Researcher: The lysine that carries the lipoyl group sits in a loop at this site on our target, the lipoyl-binding domain of glycine cleavage system H protein from Coxiella burnetii. The binder is an antibody Fv.

Target: TFTVGITDHAQEQLGDLVFVELPETNIHVDAGDEVAVVESVKTAADVYSPLSGKVIEINNALENEPATVNRDPYGDGWLYRIT

Starting Fv: VH: EVQLVQSGAEVKKPGSSVKVSCKASGYTSSKDRFSWVRQAPGQGLEWMGEILPKVGLAYYAQKFQGRVTITADESTSTAYMELSSLRSEDTAVYYCARRLKLLRGGDYWGQGTLVTVSS VL: NFMLTQPHSVSESPGKTVTISCTRSSGNIANLHLQWYQQRPGSAPTTVIYRDKPANSGVPDRFSGSIDSSSNSASLTISGLKTEDEADYYCQSYDVSLRYSVFGGGTKLTVL

This is the structural model for those sequences.
């Protein structure tokens, strides 16, 4: 199981996020595919999958608190998990 | 199933404005984006802009910047497109569309609204 | 920004195969959220292909898509052409970082 998020550098470049689009669970993704979108007032970016696998879990807390990604990118700011 | 129903056809004079509505039935998702696309008679599709209703952010094609305003009312699941300073070349069918997912696309389109600009 | 260029028209006989190209003017086409739309006269467009896959289960499997990075183009291929395939076809993409979308100029398919 792998937990996917964005780096601290990436969240600094984007600014505070106002929206995150997460994938559906139980879908298969290939390495390099666009799987999620993170969006601030300033800009937006695709989040690519680092590995091929199945999305088994998404961080539903980001729907209401997307700036959690900015505050804790390596902890509570995770986006999705793949196997 | 989601259905998008747009307001009726309009005839406008040059220099005026038009506001077209697009209501999603069965729509409750805060993740949806509404896009506006127009098509002049005999011409291709032209993207005008979109809105993310949850946060109220709208984005516009450069061609329409300053003349188009896209808004949404999340409580009524309705998006609006207002185009000002109308000219005869703005005569077109105006479509709204809803994008469901980035990875798999899958759009639902309204029936289109004919706006005719003539003196 | 960028443009998507399509041939103005293509034609082919029933039962044959046609390919409609969509070329990106700048930047890499593989980076796009690219779709193909079919529009019959008097109707709203419908999505038929997302990247290289049918957009939904209602799309006949004779419709397929591909991406060719070397020519920086996408292609819509329709095999076993039927007269009901006669329509206008548009490629369309969304650039997430620019928050900007583009349609190709459209291709009129005639089935003779």
């Amino acid at each position: 199981t792998f937990t996917v998020g964005i780096t601290d550098h990436a969240q600094e470049q984007l600014g505070d996020l106002v929206f995150v689009e997460l994938p559906e669970t139980n879908i298969h993704v290939d390495a390099g595919d666009e799987v999620a979108v993170v969006e601030s007032v300033k800009t937006a970016a695709d989040v690519y999958s680092p590995l091929s696998g199945k999305v088994i879990e998404i961080n539903n807390a980001l729907e209401n608190e997307p700036a959690t990604v900015n505050r804790d990118p390596y902890g509570d700011g995770w986006l999705y998990r793949i196997t | 199933e989601v259905q998008l129903v747009q307001s009726g056809a309009e005839v406008k004079k040059p220099g005026s404005s038009v506001k077209v509505s697009c209501k999603a039935s069965g729509y409750t998702s805060s993740k949806d984006r509404f896009s506006w696309v127009r098509q002049a008679p005999g011409q291709g599709l032209e993207w005008m802009g979109e809105i993310l209703p949850k946060v109220g952010l709208a984005y516009y094609a450069q061609k329409f910047q300053g003349r188009v305003t896209i808004t949404a009312d999340e409580s009524t699941s309705t998006a609006y497109m207002e185009l000002s300073s109308l000219r005869s070349e703005d005569t077109a069918v105006y479509y709204c569309a809803r994008r469901l997912k980035l990875l798999r696309g899958g759009d639902y389109w309204g029936q289109g609204t004919l706006v005719t600009v003539s003196s | 920004n960028f443009m998507l260029t399509q041939p103005h028209s293509v034609s082919e006989s029933p039962g044959k195969t046609v390919t409609i190209s969509c070329t990106r003017s700048s930047g890499n086409i593989a980076n796009l959220h690219l779709q193909w739309y079919q529009q019959r006269p008097g109707s709203a467009p419908t999505t038929v292909i997302y990247r290289d896959k049918p957009a939904n289960s209602g799309v006949p499997d004779r419709f397929s898509g591909s991406i060719d990075s070397s020519s920086n183009s996408a292609s819509l291929t329709i095999s076993g052409l039927k007269t009901e395939d006669e329509a206008d076809y548009y490629c369309q993409s969304y650039d997430v970082s620019l928050r900007y979308s583009v349609f190709g100029g459209g291709t009129k398919l005639t089935v003779l």

Modeller: All structures and binding effects here are computed, and only experiments could confirm them. Numbering is sequential along each chain. Binder residues carry VH or VL, and unprefixed ones are the target's. Each design is compared with the parent, the best so far.

Researcher: VL R99, in CDR-L3, forms a salt bridge with E39, hydrogen-bonds to the backbone of S40, V41 and K42, and rests on T43 and A44. Is VL R99K predicted to bind more strongly?

Modeller: No, it appears comparable, so the parent stays. Lysine keeps the salt bridge and the bonds to S40 and V41, which may suffice.

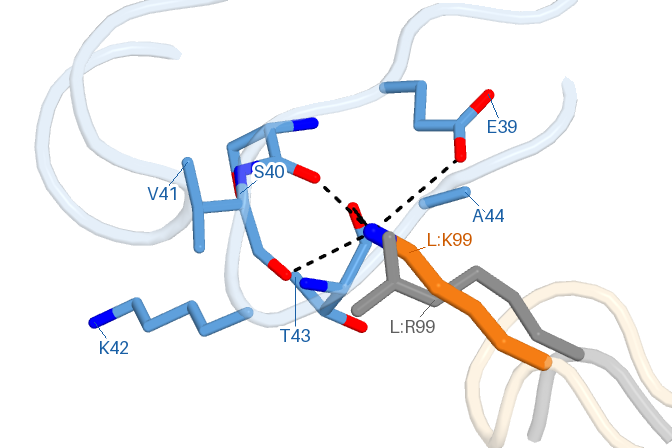
VL R99K beside target residues E39 to A44, with the old side chain gray, the new one orange and the target's residues blue. Throughout, dashed lines are the polar contacts of just the one model drawn; the text follows the consensus of the predictions, so the two can differ.

Researcher: Nearby, VL V96 lies against A44, A45 and D46. Does VL V96K improve or worsen predicted binding?

Modeller: It worsens it. The lysine has no reliable modelled position, so contacts cannot explain this, though a long, charged chain may suit the alanines poorly.

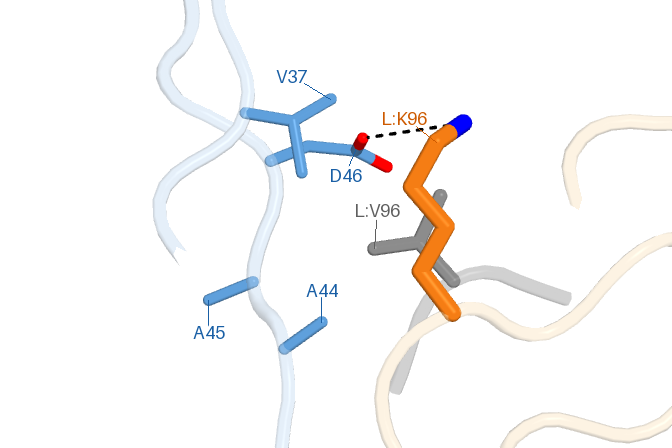
VL V96K with target residues V37, A44, A45 and D46.

Researcher: VL H33, in CDR-L1, touches E34 and hydrogen-bonds to D46. What's the predicted effect of VL H33R?

Modeller: Neutral. Arginine forms a salt bridge with D46 but leaves E34, plausibly an even trade.

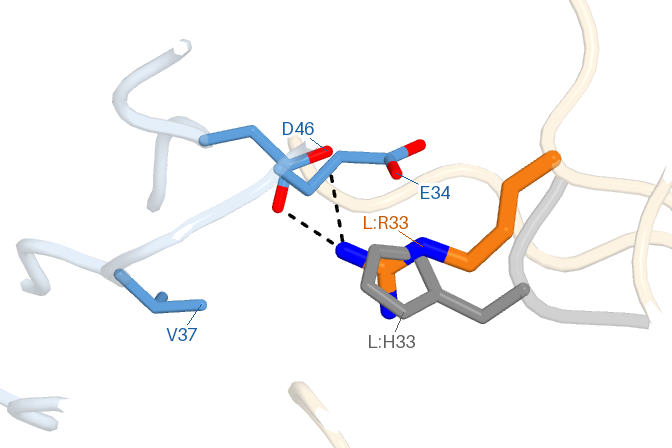
VL H33R with target residues E34, V37 and D46.

Researcher: VH K101, in CDR-H3, leans on E24. Is VH K101R expected to bind more strongly?

Modeller: No, it looks similar. Arginine lies against E21 instead, and moving a long cation between glutamates seems to gain nothing.

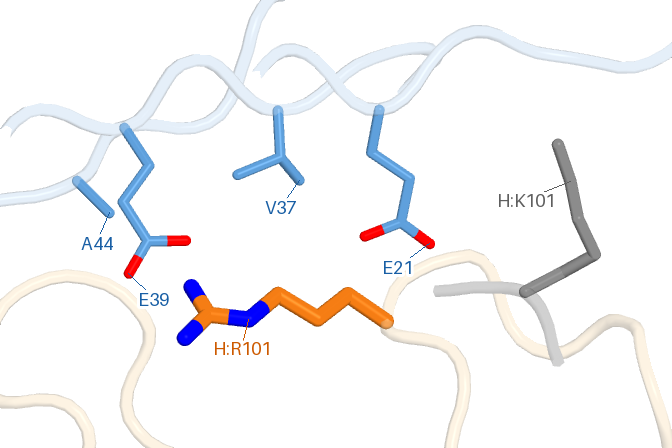
VH K101R near E21, V37 and E39, with the old binder laid onto the new pose.

Researcher: VH L57 only grazes V18 and E39 to V41, while VH L102 sits against E21 and V37. Do VH L57N and VH L102Y together help or hurt?

Modeller: They hurt predicted binding badly. Neither new side chain can be placed with confidence, so the cause is unclear and could involve either mutation.

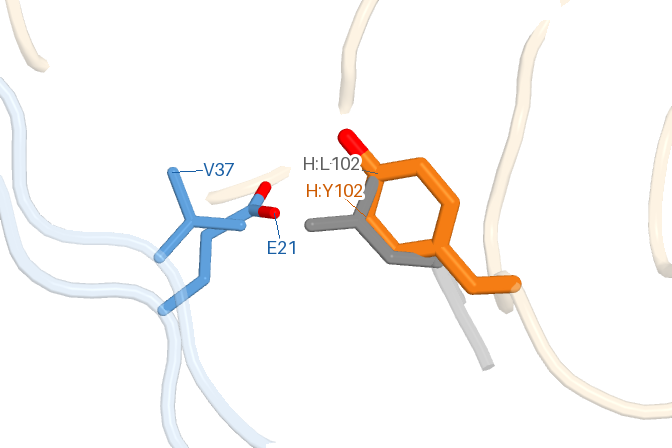
VH L102Y near E21 and V37, with the variant laid onto the earlier design's pose.

Researcher: Back to VH K101 and its contact with E24. What's the computed effect of VH K101S?

Modeller: Positive, and this design becomes the parent. Serine hydrogen-bonds to E21, VH R104 now meets E24, and VH K31 reaches E63, though VH S30 loses its bond there. A small polar side chain probably lets CDR-H3 settle against the strand carrying E21.

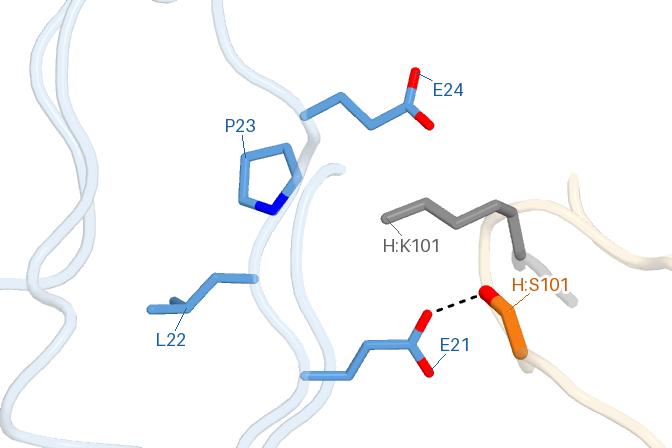
VH K101S with target residues E21 to E24.

Researcher: VH R104 has a salt bridge with E24, and VL N31 has no lasting target contact. Is a design with VH R104Y and VL N31R predicted to bind more strongly?

Modeller: Yes, and both mutations carry forward. Tyrosine covers P23, E24 and I27 and hydrogen-bonds to the E24 backbone. VL R31 finds no steady partner here, and VH K31 leaves E63. The ring may suit the nonpolar proline and isoleucine, but neither mutation can be credited alone.

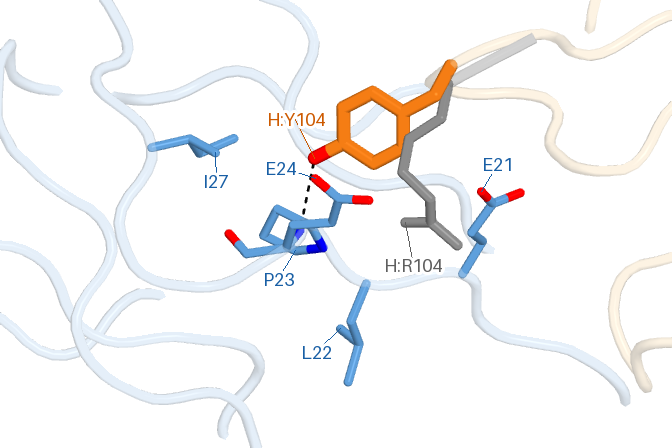
VH R104Y with target residues E21 to E24 and I27.

Researcher: VL R99 still pairs with E39 and bonds to the neighbouring loop's backbone. Does VL R99L improve or worsen modelled binding?

Modeller: Neither; it looks neutral. Leucine rests on E39 and T43 without those polar bonds. New hydrogen bonds from the VL V96 backbone to A44 and the VL S97 backbone to T43 may compensate.

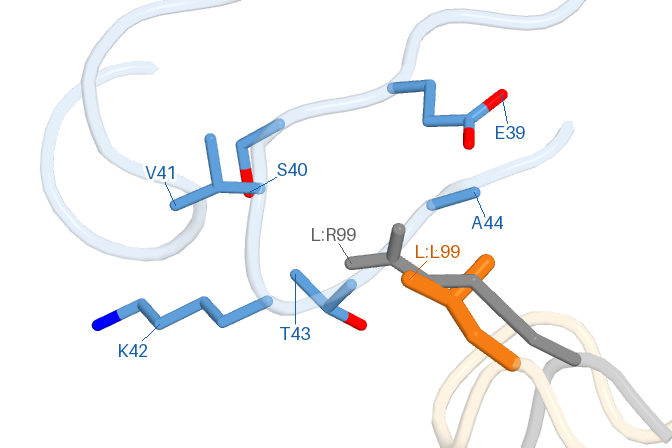
VL R99L with target residues E39 to A44.

Researcher: VH R33, in CDR-H1, forms a salt bridge with E39, and VH Y104 covers P23, E24 and I27. What's the predicted effect of VH R33Q with VH Y104A?

Modeller: Strongly negative. Neither replacement keeps a steady target contact. Glutamine lacks the charge and alanine the ring, and their shares of the loss cannot be separated.

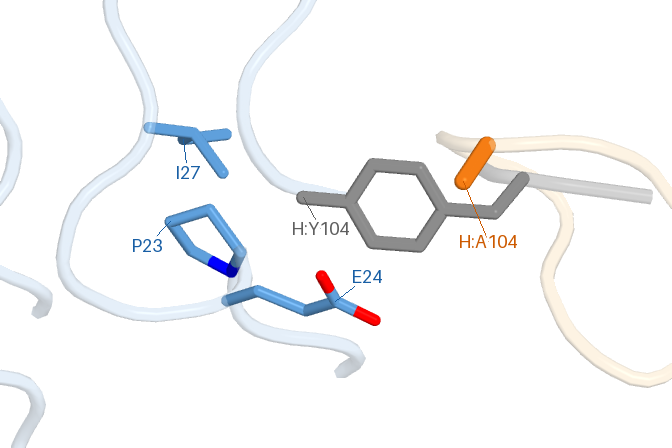
VH Y104A with target residues P23, E24 and I27.

Researcher: Is VL R99H, again replacing the arginine that holds E39 and the loop backbone, expected to bind more strongly?

Modeller: No, it appears comparable. Histidine hydrogen-bonds to E39 and touches T43, while VH Y59 shifts its bond from E39 to the V41 backbone. With lysine and leucine also tolerated, this position seems not to need a charge.

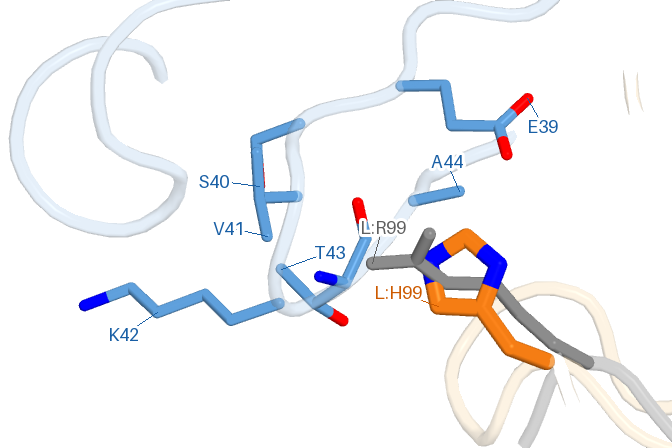
VL R99H with target residues E39 to A44.

Researcher: VH L52, in CDR-H2, rests on F19. VH L102 touches V37 and bonds to E21 through its own backbone. Do VH L52W and VH L102W improve or worsen predicted binding?

Modeller: They worsen it. VH W52 meets V18, F19 and E39, and VH W102 meets F19 and V37 and hydrogen-bonds to E39. However, VH Y59 loses E39 and VL V96 loses D46. Together the large rings may displace their neighbours.

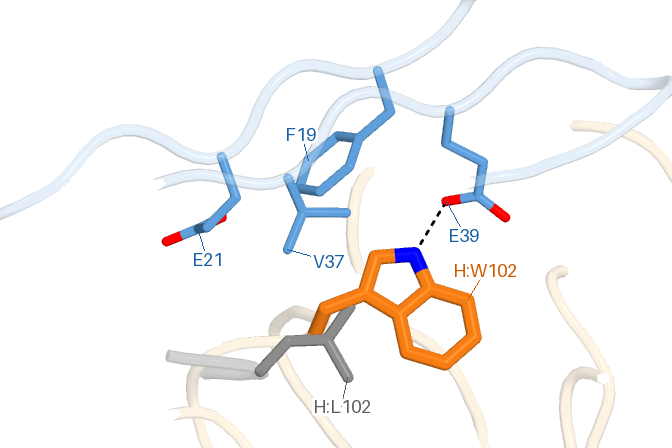
VH L102W with target residues F19, E21, V37 and E39.

Researcher: VL L32, in CDR-L1, lies against E34. What's the computed effect of VL L32S?

Modeller: Positive, making this the new parent. Serine has no steady target contact, but VH L103 now reaches E34. Removing bulk from VL may make room for CDR-H3.

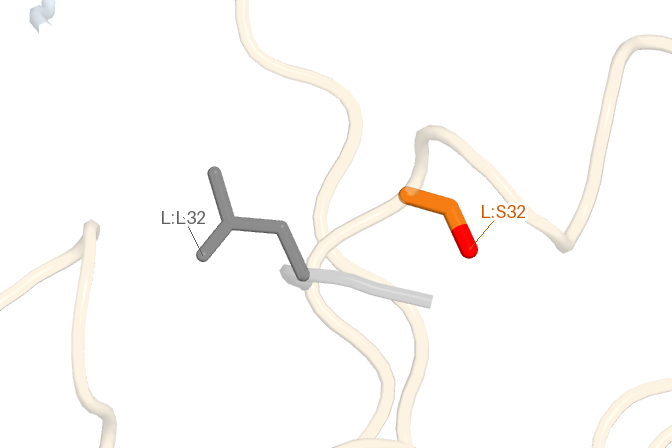
VL L32S, with the old binder laid onto the new pose and no target residue close enough to draw.

Researcher: VH K31 now touches F19 and E21, and VH R33 pairs with E39. Is VH K31Y with VH R33K predicted to bind more strongly?

Modeller: No, far more weakly. Tyrosine lies along F19 to E21 and bonds to the V20 backbone, and lysine keeps the salt bridge, though VL H33 loses its packing against D46. These contacts don't explain so large a drop.

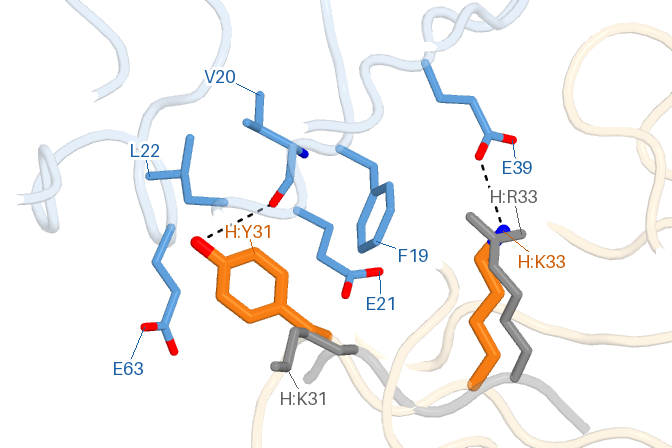
VH K31Y and VH R33K with target residues F19 to L22, E39 and E63.

Researcher: VH S30 hydrogen-bonds to E63 in this parent. Does VH S30R help or hurt when combined with VH R33E, which replaces the partner of E39?

Modeller: The pair greatly worsens predicted binding. VH R30 only brushes F19, and VH E33 has no stable contact. VH K31 and VH L52 lose F19, and VH L103 loses its backbone bond to E21. Repulsion from E39 is plausible, though either mutation could contribute.

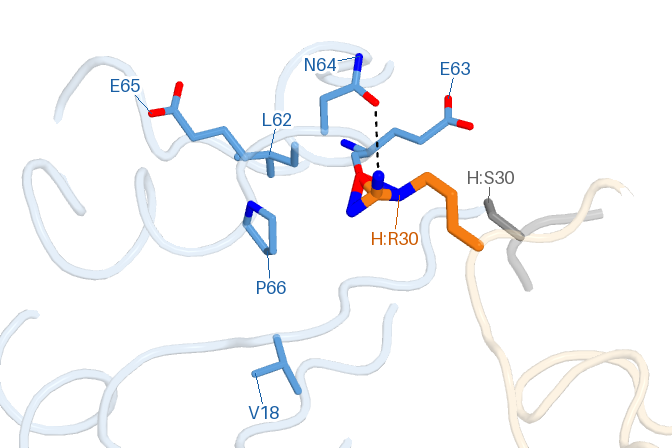
VH S30R with target residues V18 and L62 to P66.

Researcher: VH S101 hydrogen-bonds to E21. What's the modelled effect of VH S101H?

Modeller: Strongly negative. Histidine bonds to the L22 backbone and touches P23 instead. VH L103 loses its bond to E21 and its contact with E34, and VH Y104 its bond to E24. A rigid ring may unseat the loop where serine fits and flexible lysine or arginine can bend away.

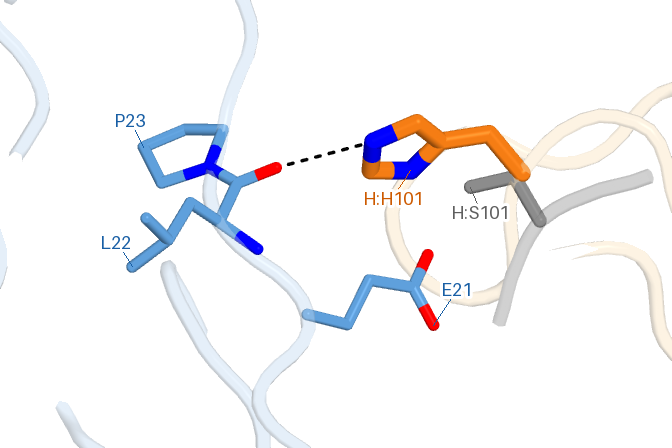
VH S101H with target residues E21, L22 and P23.

Researcher: VH L103 nestles among E21, E34, V35 and A36, its backbone bonded to E21. Is VH L103Y expected to bind more strongly?

Modeller: No, much more weakly. Tyrosine touches I27 and V35 and bonds to the A36 backbone, but gives up E21 and E34. It is probably too large for the leucine's space.

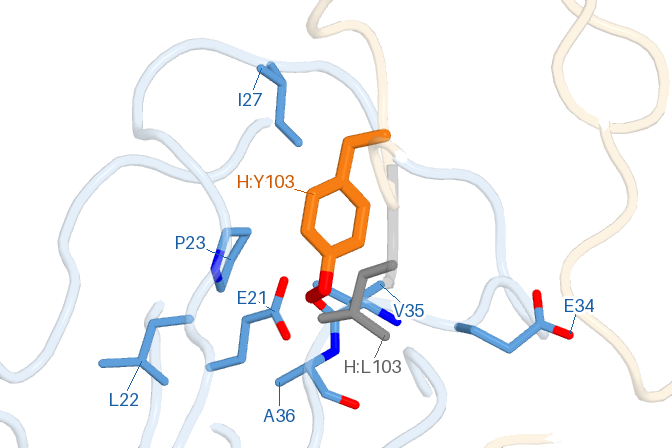
VH L103Y near E21, I27 and E34 to A36, with the old binder laid onto the new pose.

Researcher: VL V96 sits on A44, A45 and D46. Does VL V96T improve or worsen predicted binding?

Modeller: Neither. Threonine keeps those contacts and adds a hydrogen bond to D46, while VL R99 loses its bond to T43. Given the lysine result, a compact shape may matter most here.

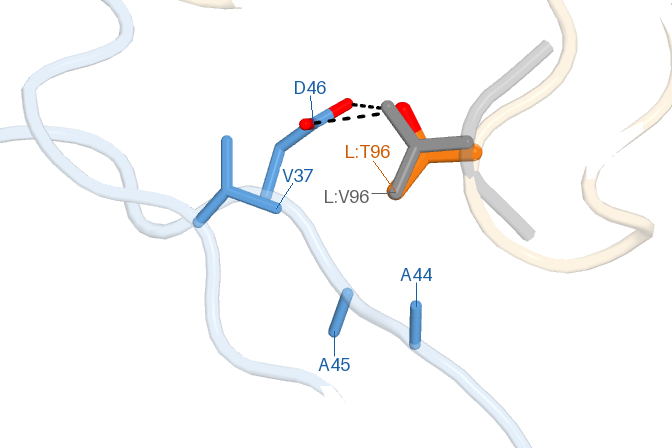
VL V96T with target residues V37, A44, A45 and D46.

Researcher: What's the predicted effect of VH R33L alone, replacing the arginine paired with E39?

Modeller: Strongly negative. Leucine makes no lasting target contact, and VL H33 no longer packs against D46. This isolates the position's importance. Arginine probably supplies both the reach and the charge for E39.

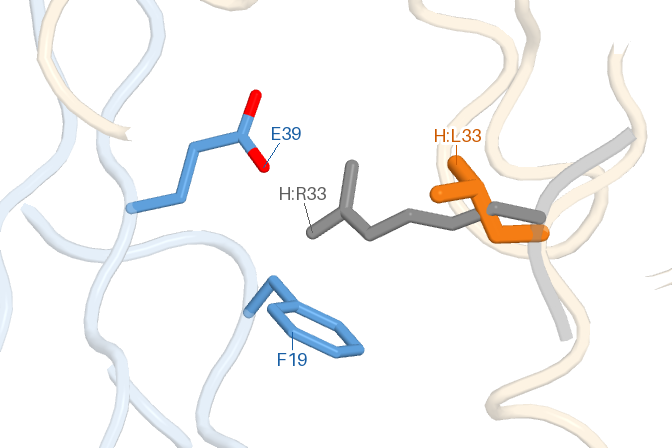
VH R33L with target residues F19 and E39.

Researcher: Which design is best overall?

Modeller: The one carrying VH K101S, VH R104Y, VL N31R and VL L32S. It is predicted to bind far better than the start, with moderate confidence in the modelled interface.

Its sequences: VH: EVQLVQSGAEVKKPGSSVKVSCKASGYTSSKDRFSWVRQAPGQGLEWMGEILPKVGLAYYAQKFQGRVTITADESTSTAYMELSSLRSEDTAVYYCARRLSLLYGGDYWGQGTLVTVSS VL: NFMLTQPHSVSESPGKTVTISCTRSSGNIARSHLQWYQQRPGSAPTTVIYRDKPANSGVPDRFSGSIDSSSNSASLTISGLKTEDEADYYCQSYDVSLRYSVFGGGTKLTVL

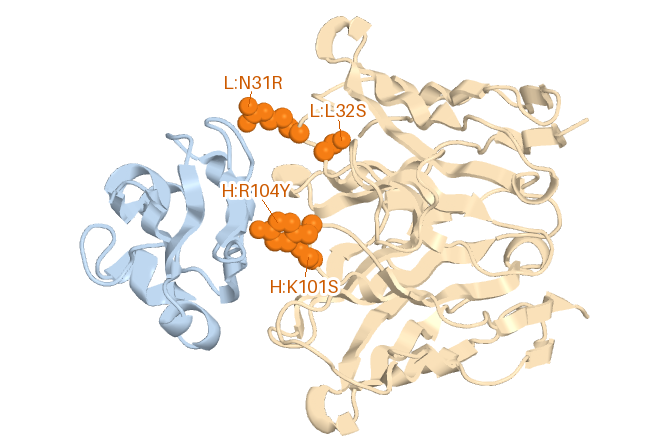
The whole final complex, with the target pale blue, the binder pale orange and side chains that differ from the start as orange spheres.

Researcher: What does this target want from a binder?

Modeller: The predictions favor arginine at VH 33 facing E39, and a CDR-H3 fitted closely around E21. That means a small polar serine at VH 101 and leucines at VH 102 and VH 103, whose backbones bond to E21 while their side chains cover E34 to V37. Tyrosine at VH 104 appears to suit E24 and I27, though the evidence comes only from paired mutations.

In VL, they favor a small residue at 32 and compact valine or threonine at 96, while 99 tolerates varied side chains despite its many contacts. They argue against replacing VH R33, placing histidine at VH 101 or tyrosine at VH 103, and pairing tryptophans at VH 52 and VH 102. Although the site is acidic, positive charge is no general remedy: predicted binding falls with lysine at VL 96 and rises when serine replaces lysine at VH 101.